The target is a cupin domain-containing protein from Cryobacterium, possibly just one domain of it.

Target sequence: METSVGPTTFIPDIIDGTVVEPGRIHHTKVLSSPGVRVVVLTFEAGHILQEHNAPKVLLMQALAGRLLVSANGAVHELTPGALLRLDANVPHSVEAFEESRLMLTLIG

Starting nanobody, numbered sequentially along the chain: QVQLQESGGGLEQPGGSLRLSCATSGVTSNLYSTGWYRQAPGKQRELVATFINGRYKYYADFVEGRFTISRDNAKNTVYLQMNGLRPEDTAVYYCHAKEKIRDIFGARSYWGQGTQVTVSS

Backbone model:
């Protein structure tokens, strides 16, 4: 985990710090600084992050793999290159269809 | 547990229609998703359409608006209406259900035995 005290933070490879944990979604704390937090969730195929919400604006991006995100009346497929933004407190759930790395950026 | 029984497969011409049914028995209140996968010879099983959390519908891109998923909650039955059938839709179609799990671990999956859909001229 990187806790920034200066004006910049550089992490050369977010995925390198991640761990596939059998039977669990693994949470890797990547970055914590004022107004922004980054976490990576590592999924095995078939894992579900049950419906919940966050009190912050949330950006969701797949660094690897393939996930379905259900939120606000719609289902979105996340693969590398896609971006989903959720307002604070929007309920969402996530299902991985293969080994996946989901980057969550919390803003505010 | 959950038991799934598919019906409605068969032989159809290109452009034709079929309606698949999946009757679900057992404890259905704890399902995260219920829907349809397909597997053509020599290919991996792929998601076609599914209900998620009892209120979201998802369709794979290859469906291109041709298939519609629906349900009859009184009968615990999920349907796949397949219109505009093409030869590439030929596959075994499987009903699939996935449990909600109260923790963050993976959900248990249940599969039907499959129903053959064949589209040929």

All structures and effects described here come from computation, and none were measured in an experiment.

What does Phe105Pro do in the nanobody's CDR3? The phenylalanine rests against the target's Gly23. Predicted affinity increases sharply, and this mutant becomes the working design. Proline keeps that contact, adds the target's Arg24, Ile25 and His47, and forms a backbone-to-backbone hydrogen bond with Ile48. Its ring probably holds the loop in a shape that fits this surface.

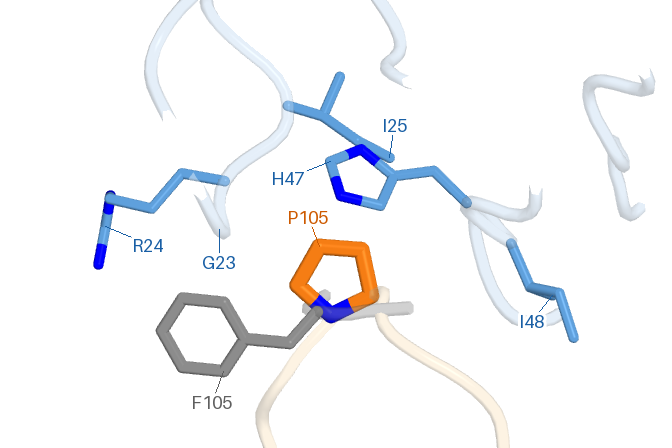
Phe105Pro beside the target's Gly23, Arg24, Ile25, His47 and Ile48, with the old side chain in gray, the new one in orange and target residues in blue. The close-ups each come from a single predicted structure, whose polar contacts are dashed; the description keeps to bonds found in a majority of the models.

What about Lys98Pro, also in CDR3? The lysine forms a salt bridge with the target's Glu95, hydrogen-bonds to the Gly46 backbone and lies against Ile48. The mutation is predicted to be very harmful and is dropped. No reliable binding pose emerges, plausibly because proline can supply neither the charge nor the hydrogen bond.

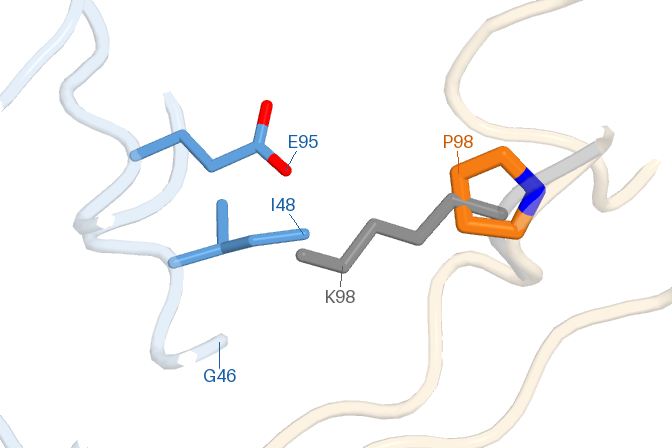
Lys98Pro laid onto the earlier design's pose, near the target's Gly46, Ile48 and Glu95.

How do Ile52Phe, Lys100Arg and Gly106Val fare together? Ile52 in CDR2 touches the target's Val75, while in CDR3 Lys100 leans on Gln50 and Gly106 grazes His47. The mutant is far inferior by the score and is set aside. Its placement is uncertain. All three residues grow, so crowding is possible, but none can be singled out.

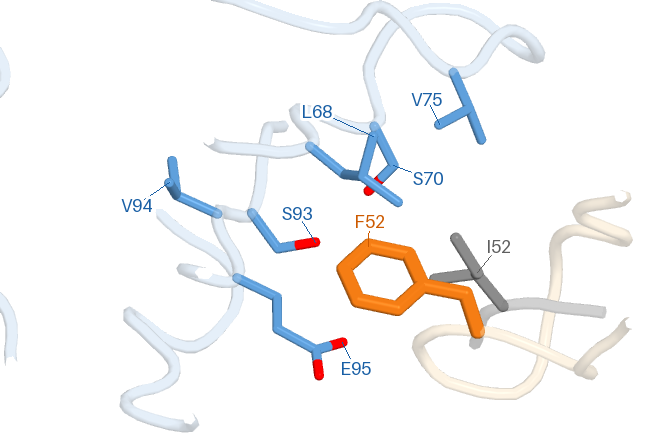
Ile52Phe near the target's Leu68, Ser70, Val75 and Glu95.

What happens with Tyr58Lys? This CDR2 tyrosine covers the target's Leu68 and Val75. The mutant is expected to be a much weaker binder, so tyrosine stays. The complex cannot be modelled with confidence, but a flexible, charged side chain is probably a poor partner for two hydrophobic residues.

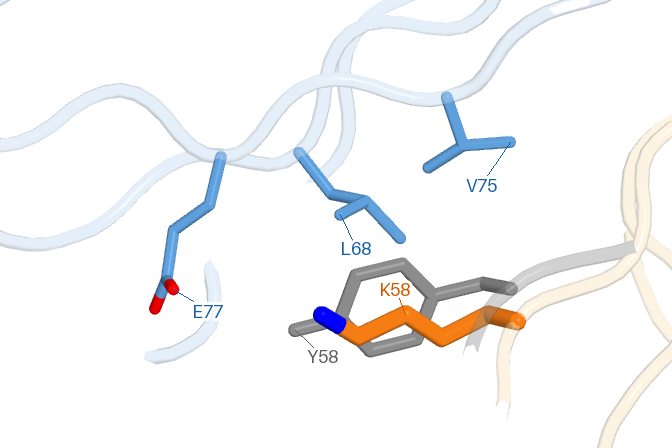
Tyr58Lys near the target's Leu68, Val75 and Glu77.

What comes of pairing Thr34Val with Ile104Thr? Thr34 in CDR1 has no lasting contact with the target, and Ile104 in CDR3 only brushes its Gln50. The pair is computed to be favorable, and both enter the working design. Neither new residue steadily touches the target, so the contacts do not explain the gain.

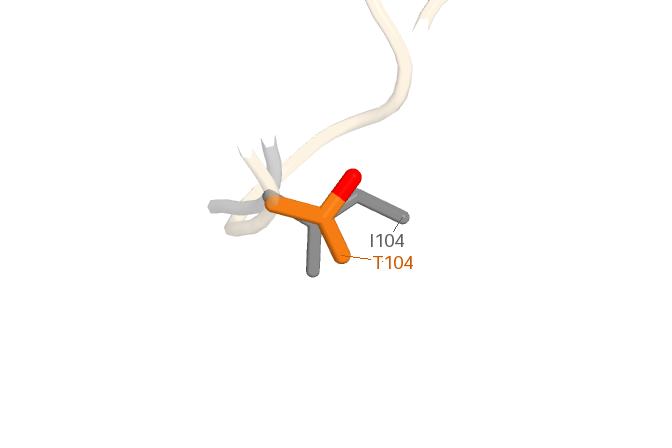
Ile104Thr, with no target residue close enough to be drawn.

How does CDR2 respond to Ile52Met with Arg55Tyr? Ile52 sits on the target's Val75, and Arg55 makes a salt bridge with Glu51. Predicted affinity decreases steeply, and neither mutation is kept. Methionine reaches Leu68 as well as Val75, but tyrosine has no steady partner, and the nanobody's Lys98 slips off the target's Ile48. The missing salt bridge is a likely contributor.

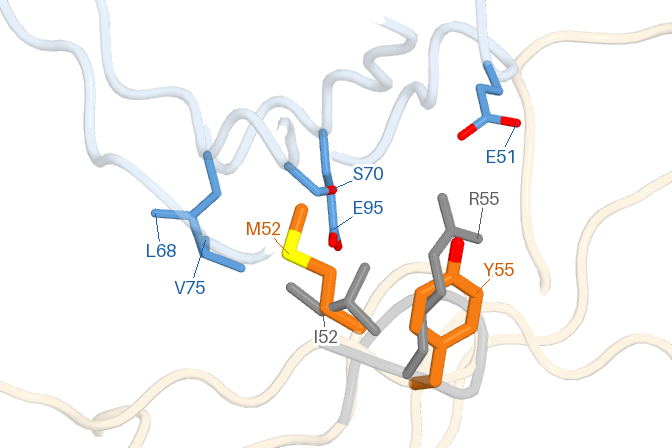
Ile52Met and Arg55Tyr with the target's Glu51, Leu68 and Val75.

What if Asn53Asp, Arg55Lys and Ala107Gly come together? In CDR2, Asn53 hydrogen-bonds to the target's Ser93 and Arg55 pairs with Glu51. Ala107 in CDR3 skims Gly46 and Ile48. The combination is predicted to be helpful, and all three are carried forward.

Lysine preserves the salt bridge, and the nanobody's Ile101 gains a backbone hydrogen bond to the target's Gln50. However, Asp53 gives up Ser93 and sits near the like-charged Glu51, Gly107 has no steady contact, and Lys98 keeps its salt bridge to Glu95 without packing against it. These mixed changes offer no clear reason for the gain.

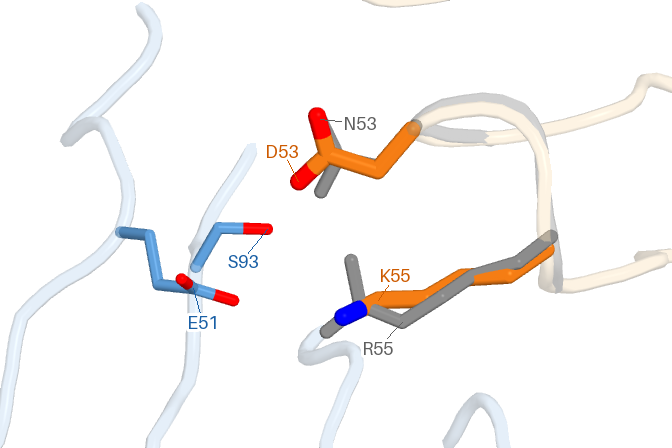
Asn53Asp and Arg55Lys beside the target's Glu51 and Ser93.

What does Tyr32Trp do in CDR1? The tyrosine lies across the target's Ile48, Ser93 and Glu95 and hydrogen-bonds to Ser93. The mutant is expected to be a stronger binder and becomes the working design. Tryptophan covers the same residues but hydrogen-bonds to Glu95 instead, while the nanobody's Ile101 loses its bond to the target's Gln50. The broader ring may fill the site better, with its NH well suited to a carboxylate.

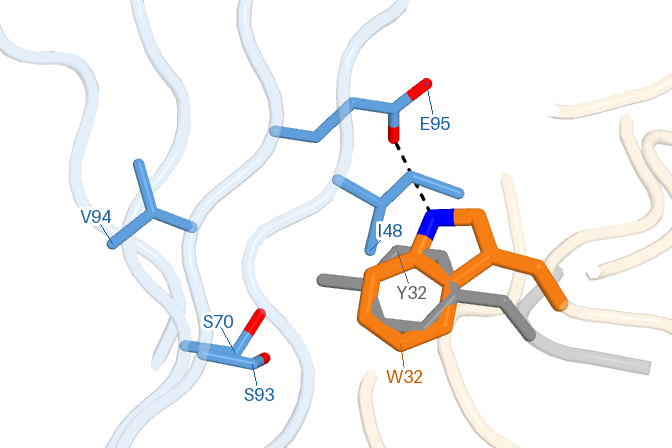
Tyr32Trp with the target's Ile48, Ser93 and Glu95.

And Pro105Phe, which restores the original residue? Proline touches the target's Gly23, Arg24, Ile25 and His47 and has its backbone bond to Ile48. The reversal is computed to be unfavorable, so proline remains. Phenylalanine retains only Gly23 and His47, and the return of the bond from the nanobody's Ile101 to the target's Gln50 apparently does not compensate. Loop shape seems to matter more here than bulk.

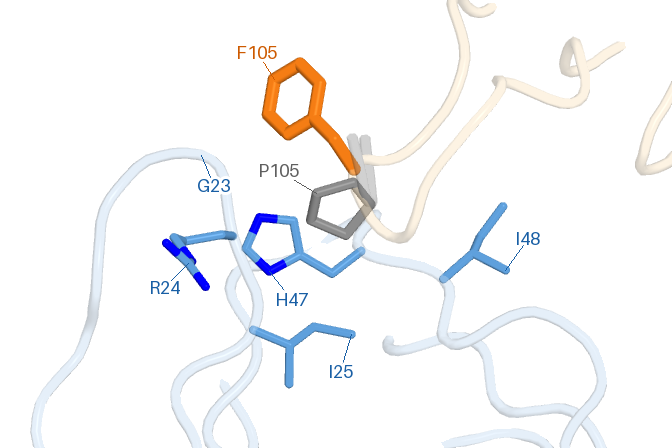
Pro105Phe beside the target's Gly23, Arg24, Ile25, His47 and Ile48.

How does Lys55Tyr with Lys100Arg turn out? Lys55 pairs with the target's Glu51, and Lys100 rests on Gln50. By the score, this mutant is greatly inferior, and it is discarded. Arginine still meets Gln50, but tyrosine again finds no steady contact. That points toward the lost salt bridge, although neither mutation is tested alone.

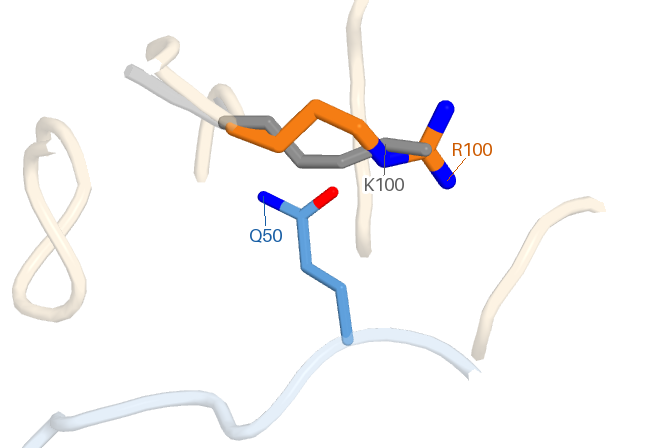
Lys100Arg next to the target's Gln50.

What is the effect of Lys57Thr? This CDR2 lysine has only a glancing contact with the target's Val75. The mutation is predicted to be harmless but no real help, and the working design is unchanged. Threonine is just as peripheral, which suggests that the side chain contributes little.

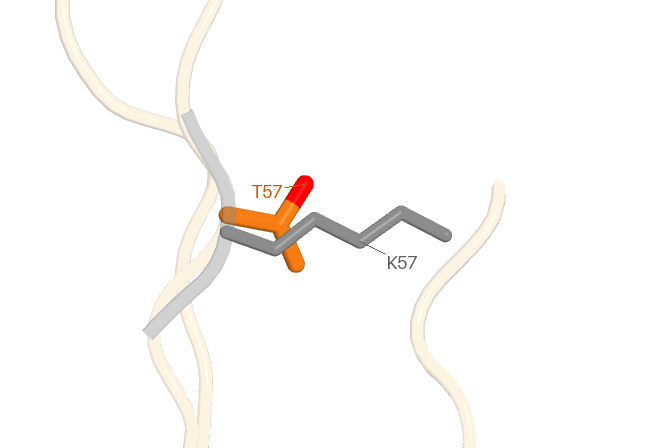
Lys57Thr, with no target residue near enough to show.

What about its neighbor, with Tyr56Asn? The tyrosine spreads over the target's Ser70, Ala71, Gly73, Ala74 and Val75 and hydrogen-bonds to the Asn72 backbone. Predicted affinity decreases, and tyrosine is retained. Asparagine reaches only Val75. The nanobody's Asp53 gains a hydrogen bond to the target's Ser93, but Ile52 leaves Val75 and Lys55 loses Glu51, so the ring may help seat all of CDR2.

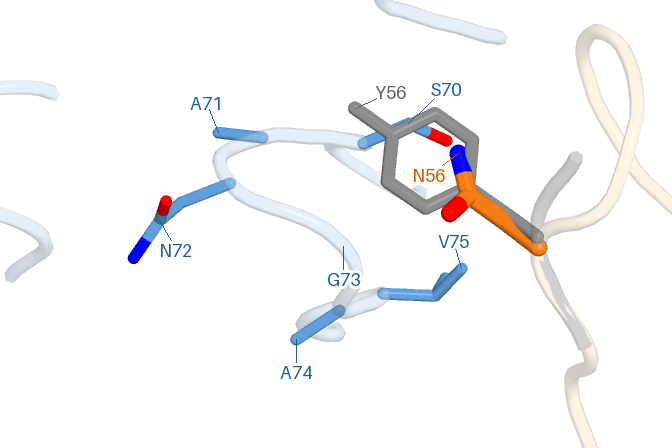
Tyr56Asn beside the target's stretch from Ser70 to Val75.

What does Gly106Asp bring to CDR3? The glycine just reaches the target's His47. The mutant is about equal by the score and is not adopted. Aspartate hydrogen-bonds to His47 but also approaches the target's negatively charged Glu44, and the two effects may cancel.

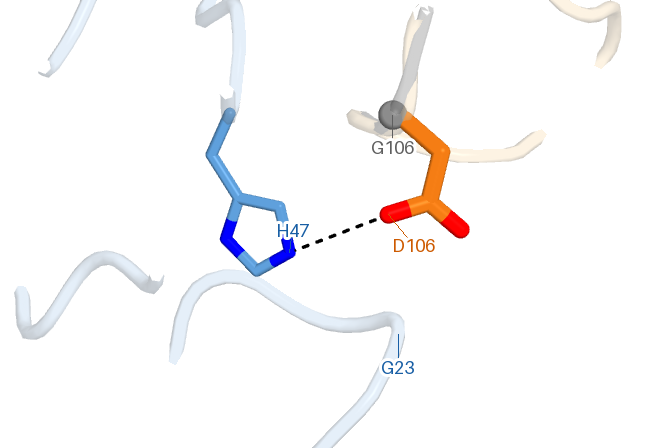
Gly106Asp near the target's Gly23 and His47.

How does Lys100Leu compare? The lysine lies against the target's Gln50. Predicted affinity is essentially unchanged, and lysine stays. Leucine keeps that contact and adds Ile48, suggesting that this position needs no positive charge and gains little from the extra packing.

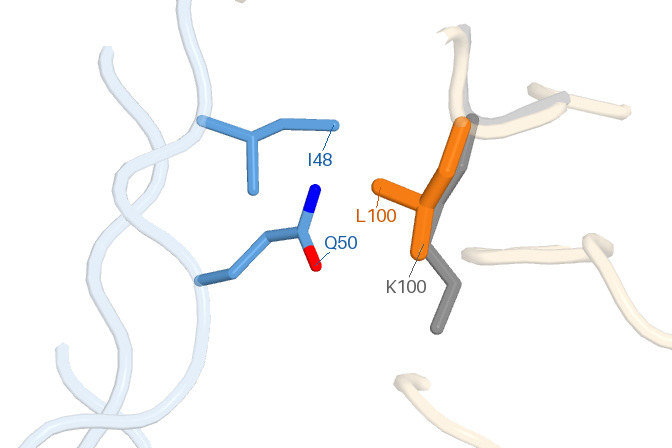
Lys100Leu with the target's Ile48 and Gln50.

What happens with Tyr56Gln? The tyrosine again starts out covering the target's Ser70-to-Val75 stretch and bonding to the Asn72 backbone. This mutation is computed to be strongly unfavorable and is rejected. Glutamine touches only Gly73 and Val75, and the nanobody's Ile52, Asp53 and Lys55 change partners just as they do with asparagine. An amide seems unable to replace the flat ring, though the contacts do not explain why glutamine fares worse than asparagine.

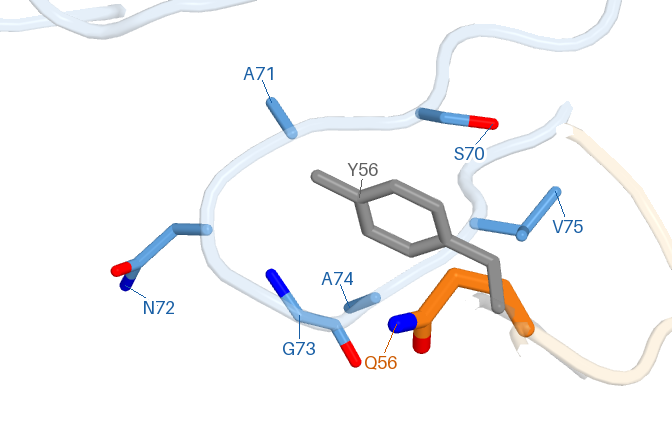
Tyr56Gln beside the target's residues Ser70 through Val75.

What results from Ile52Trp, Lys98His and Lys100His together? Ile52 touches the target's Val75 and Lys100 its Gln50, while Lys98 engages Gly46, Ile48 and Glu95. A far weaker binder is expected, and the working design stands. There is no trustworthy pose to inspect. Tryptophan may be too large, and the shorter, mostly neutral histidine is unlikely to reproduce the salt bridge of Lys98, but the effects cannot be separated.

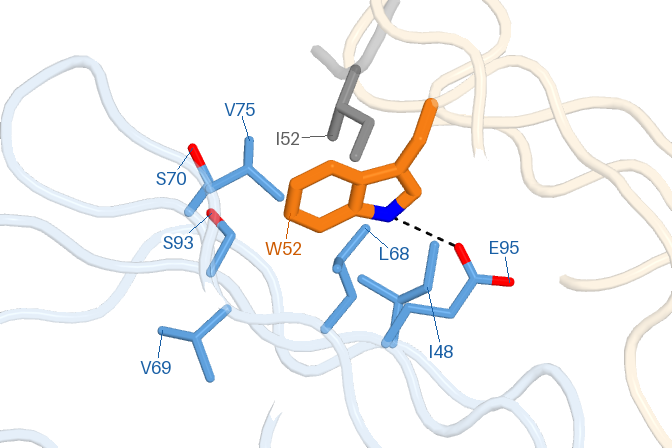
Ile52Trp among the target's Ile48, Leu68, Ser70, Val75 and Glu95.

How do Ile52Phe, Tyr56Leu and Lys57Phe fare in CDR2? Ile52 contacts the target's Val75, Lys57 grazes it, and Tyr56 covers the Ser70-to-Val75 stretch. The set is predicted to be severely harmful and is not kept.

Phe52 now touches Leu68, Ser70, Val75 and Glu95, while Phe57 stays marginal. Leu56 holds only Gly73 and Val75, without the hydrogen bond to Asn72. Elsewhere, the nanobody's Ile101 regains its bond to the target's Gln50 and Asp53 moves clear of Glu51, but Lys55 loses its salt bridge. Given the single mutants at position 56, removing tyrosine probably accounts for part of the drop.

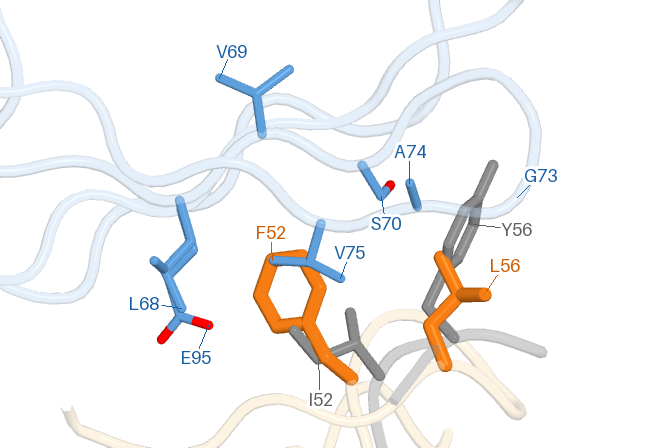
Tyr56Leu and Ile52Phe with the target's Leu68, Ser70, Gly73, Val75 and Glu95.

The best design overall carries Tyr32Trp, Thr34Val, Asn53Asp, Arg55Lys, Ile104Thr, Phe105Pro and Ala107Gly. It is far superior to the starting nanobody by the score, and its interface is modelled with confidence.

Final sequence: QVQLQESGGGLEQPGGSLRLSCATSGVTSNLWSVGWYRQAPGKQRELVATFIDGKYKYYADFVEGRFTISRDNAKNTVYLQMNGLRPEDTAVYYCHAKEKIRDTPGGRSYWGQGTQVTVSS

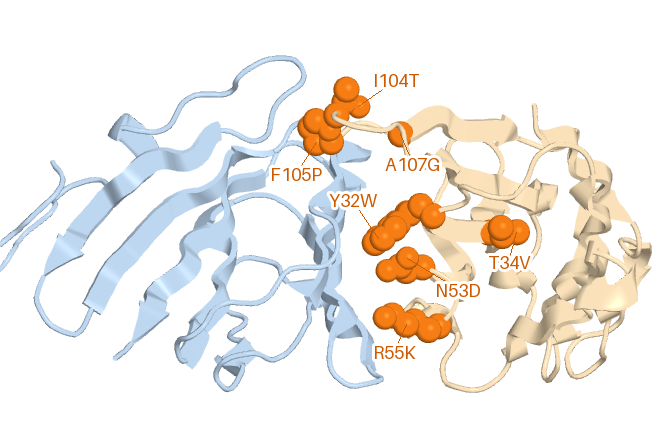
The whole final complex, with the target in pale blue, the nanobody in pale orange and the side chains that differ from the start as orange spheres.

The predictions favor a binder with aromatic rings in three places: Trp32 over the target's Ile48, Ser93 and Glu95, Tyr56 along Ser70 to Val75, and Tyr58 on Leu68 and Val75. They also favor proline at binder position 105, where it fits against the target's Gly23 to Ile25 and His47 and makes a backbone bond to Ile48. Positive charges appear to belong at binder positions 55 and 98, facing the target's Glu51 and Glu95.

Binder positions 57, 100 and 106 tolerate threonine, leucine and aspartate, respectively, with no predicted gain. Position 52 is safest as isoleucine, since every mutant with a bulkier or longer residue there does badly, though always alongside other mutations. The changes to avoid are those that remove the CDR2 tyrosines, replace Pro105 with phenylalanine or give up either salt bridge.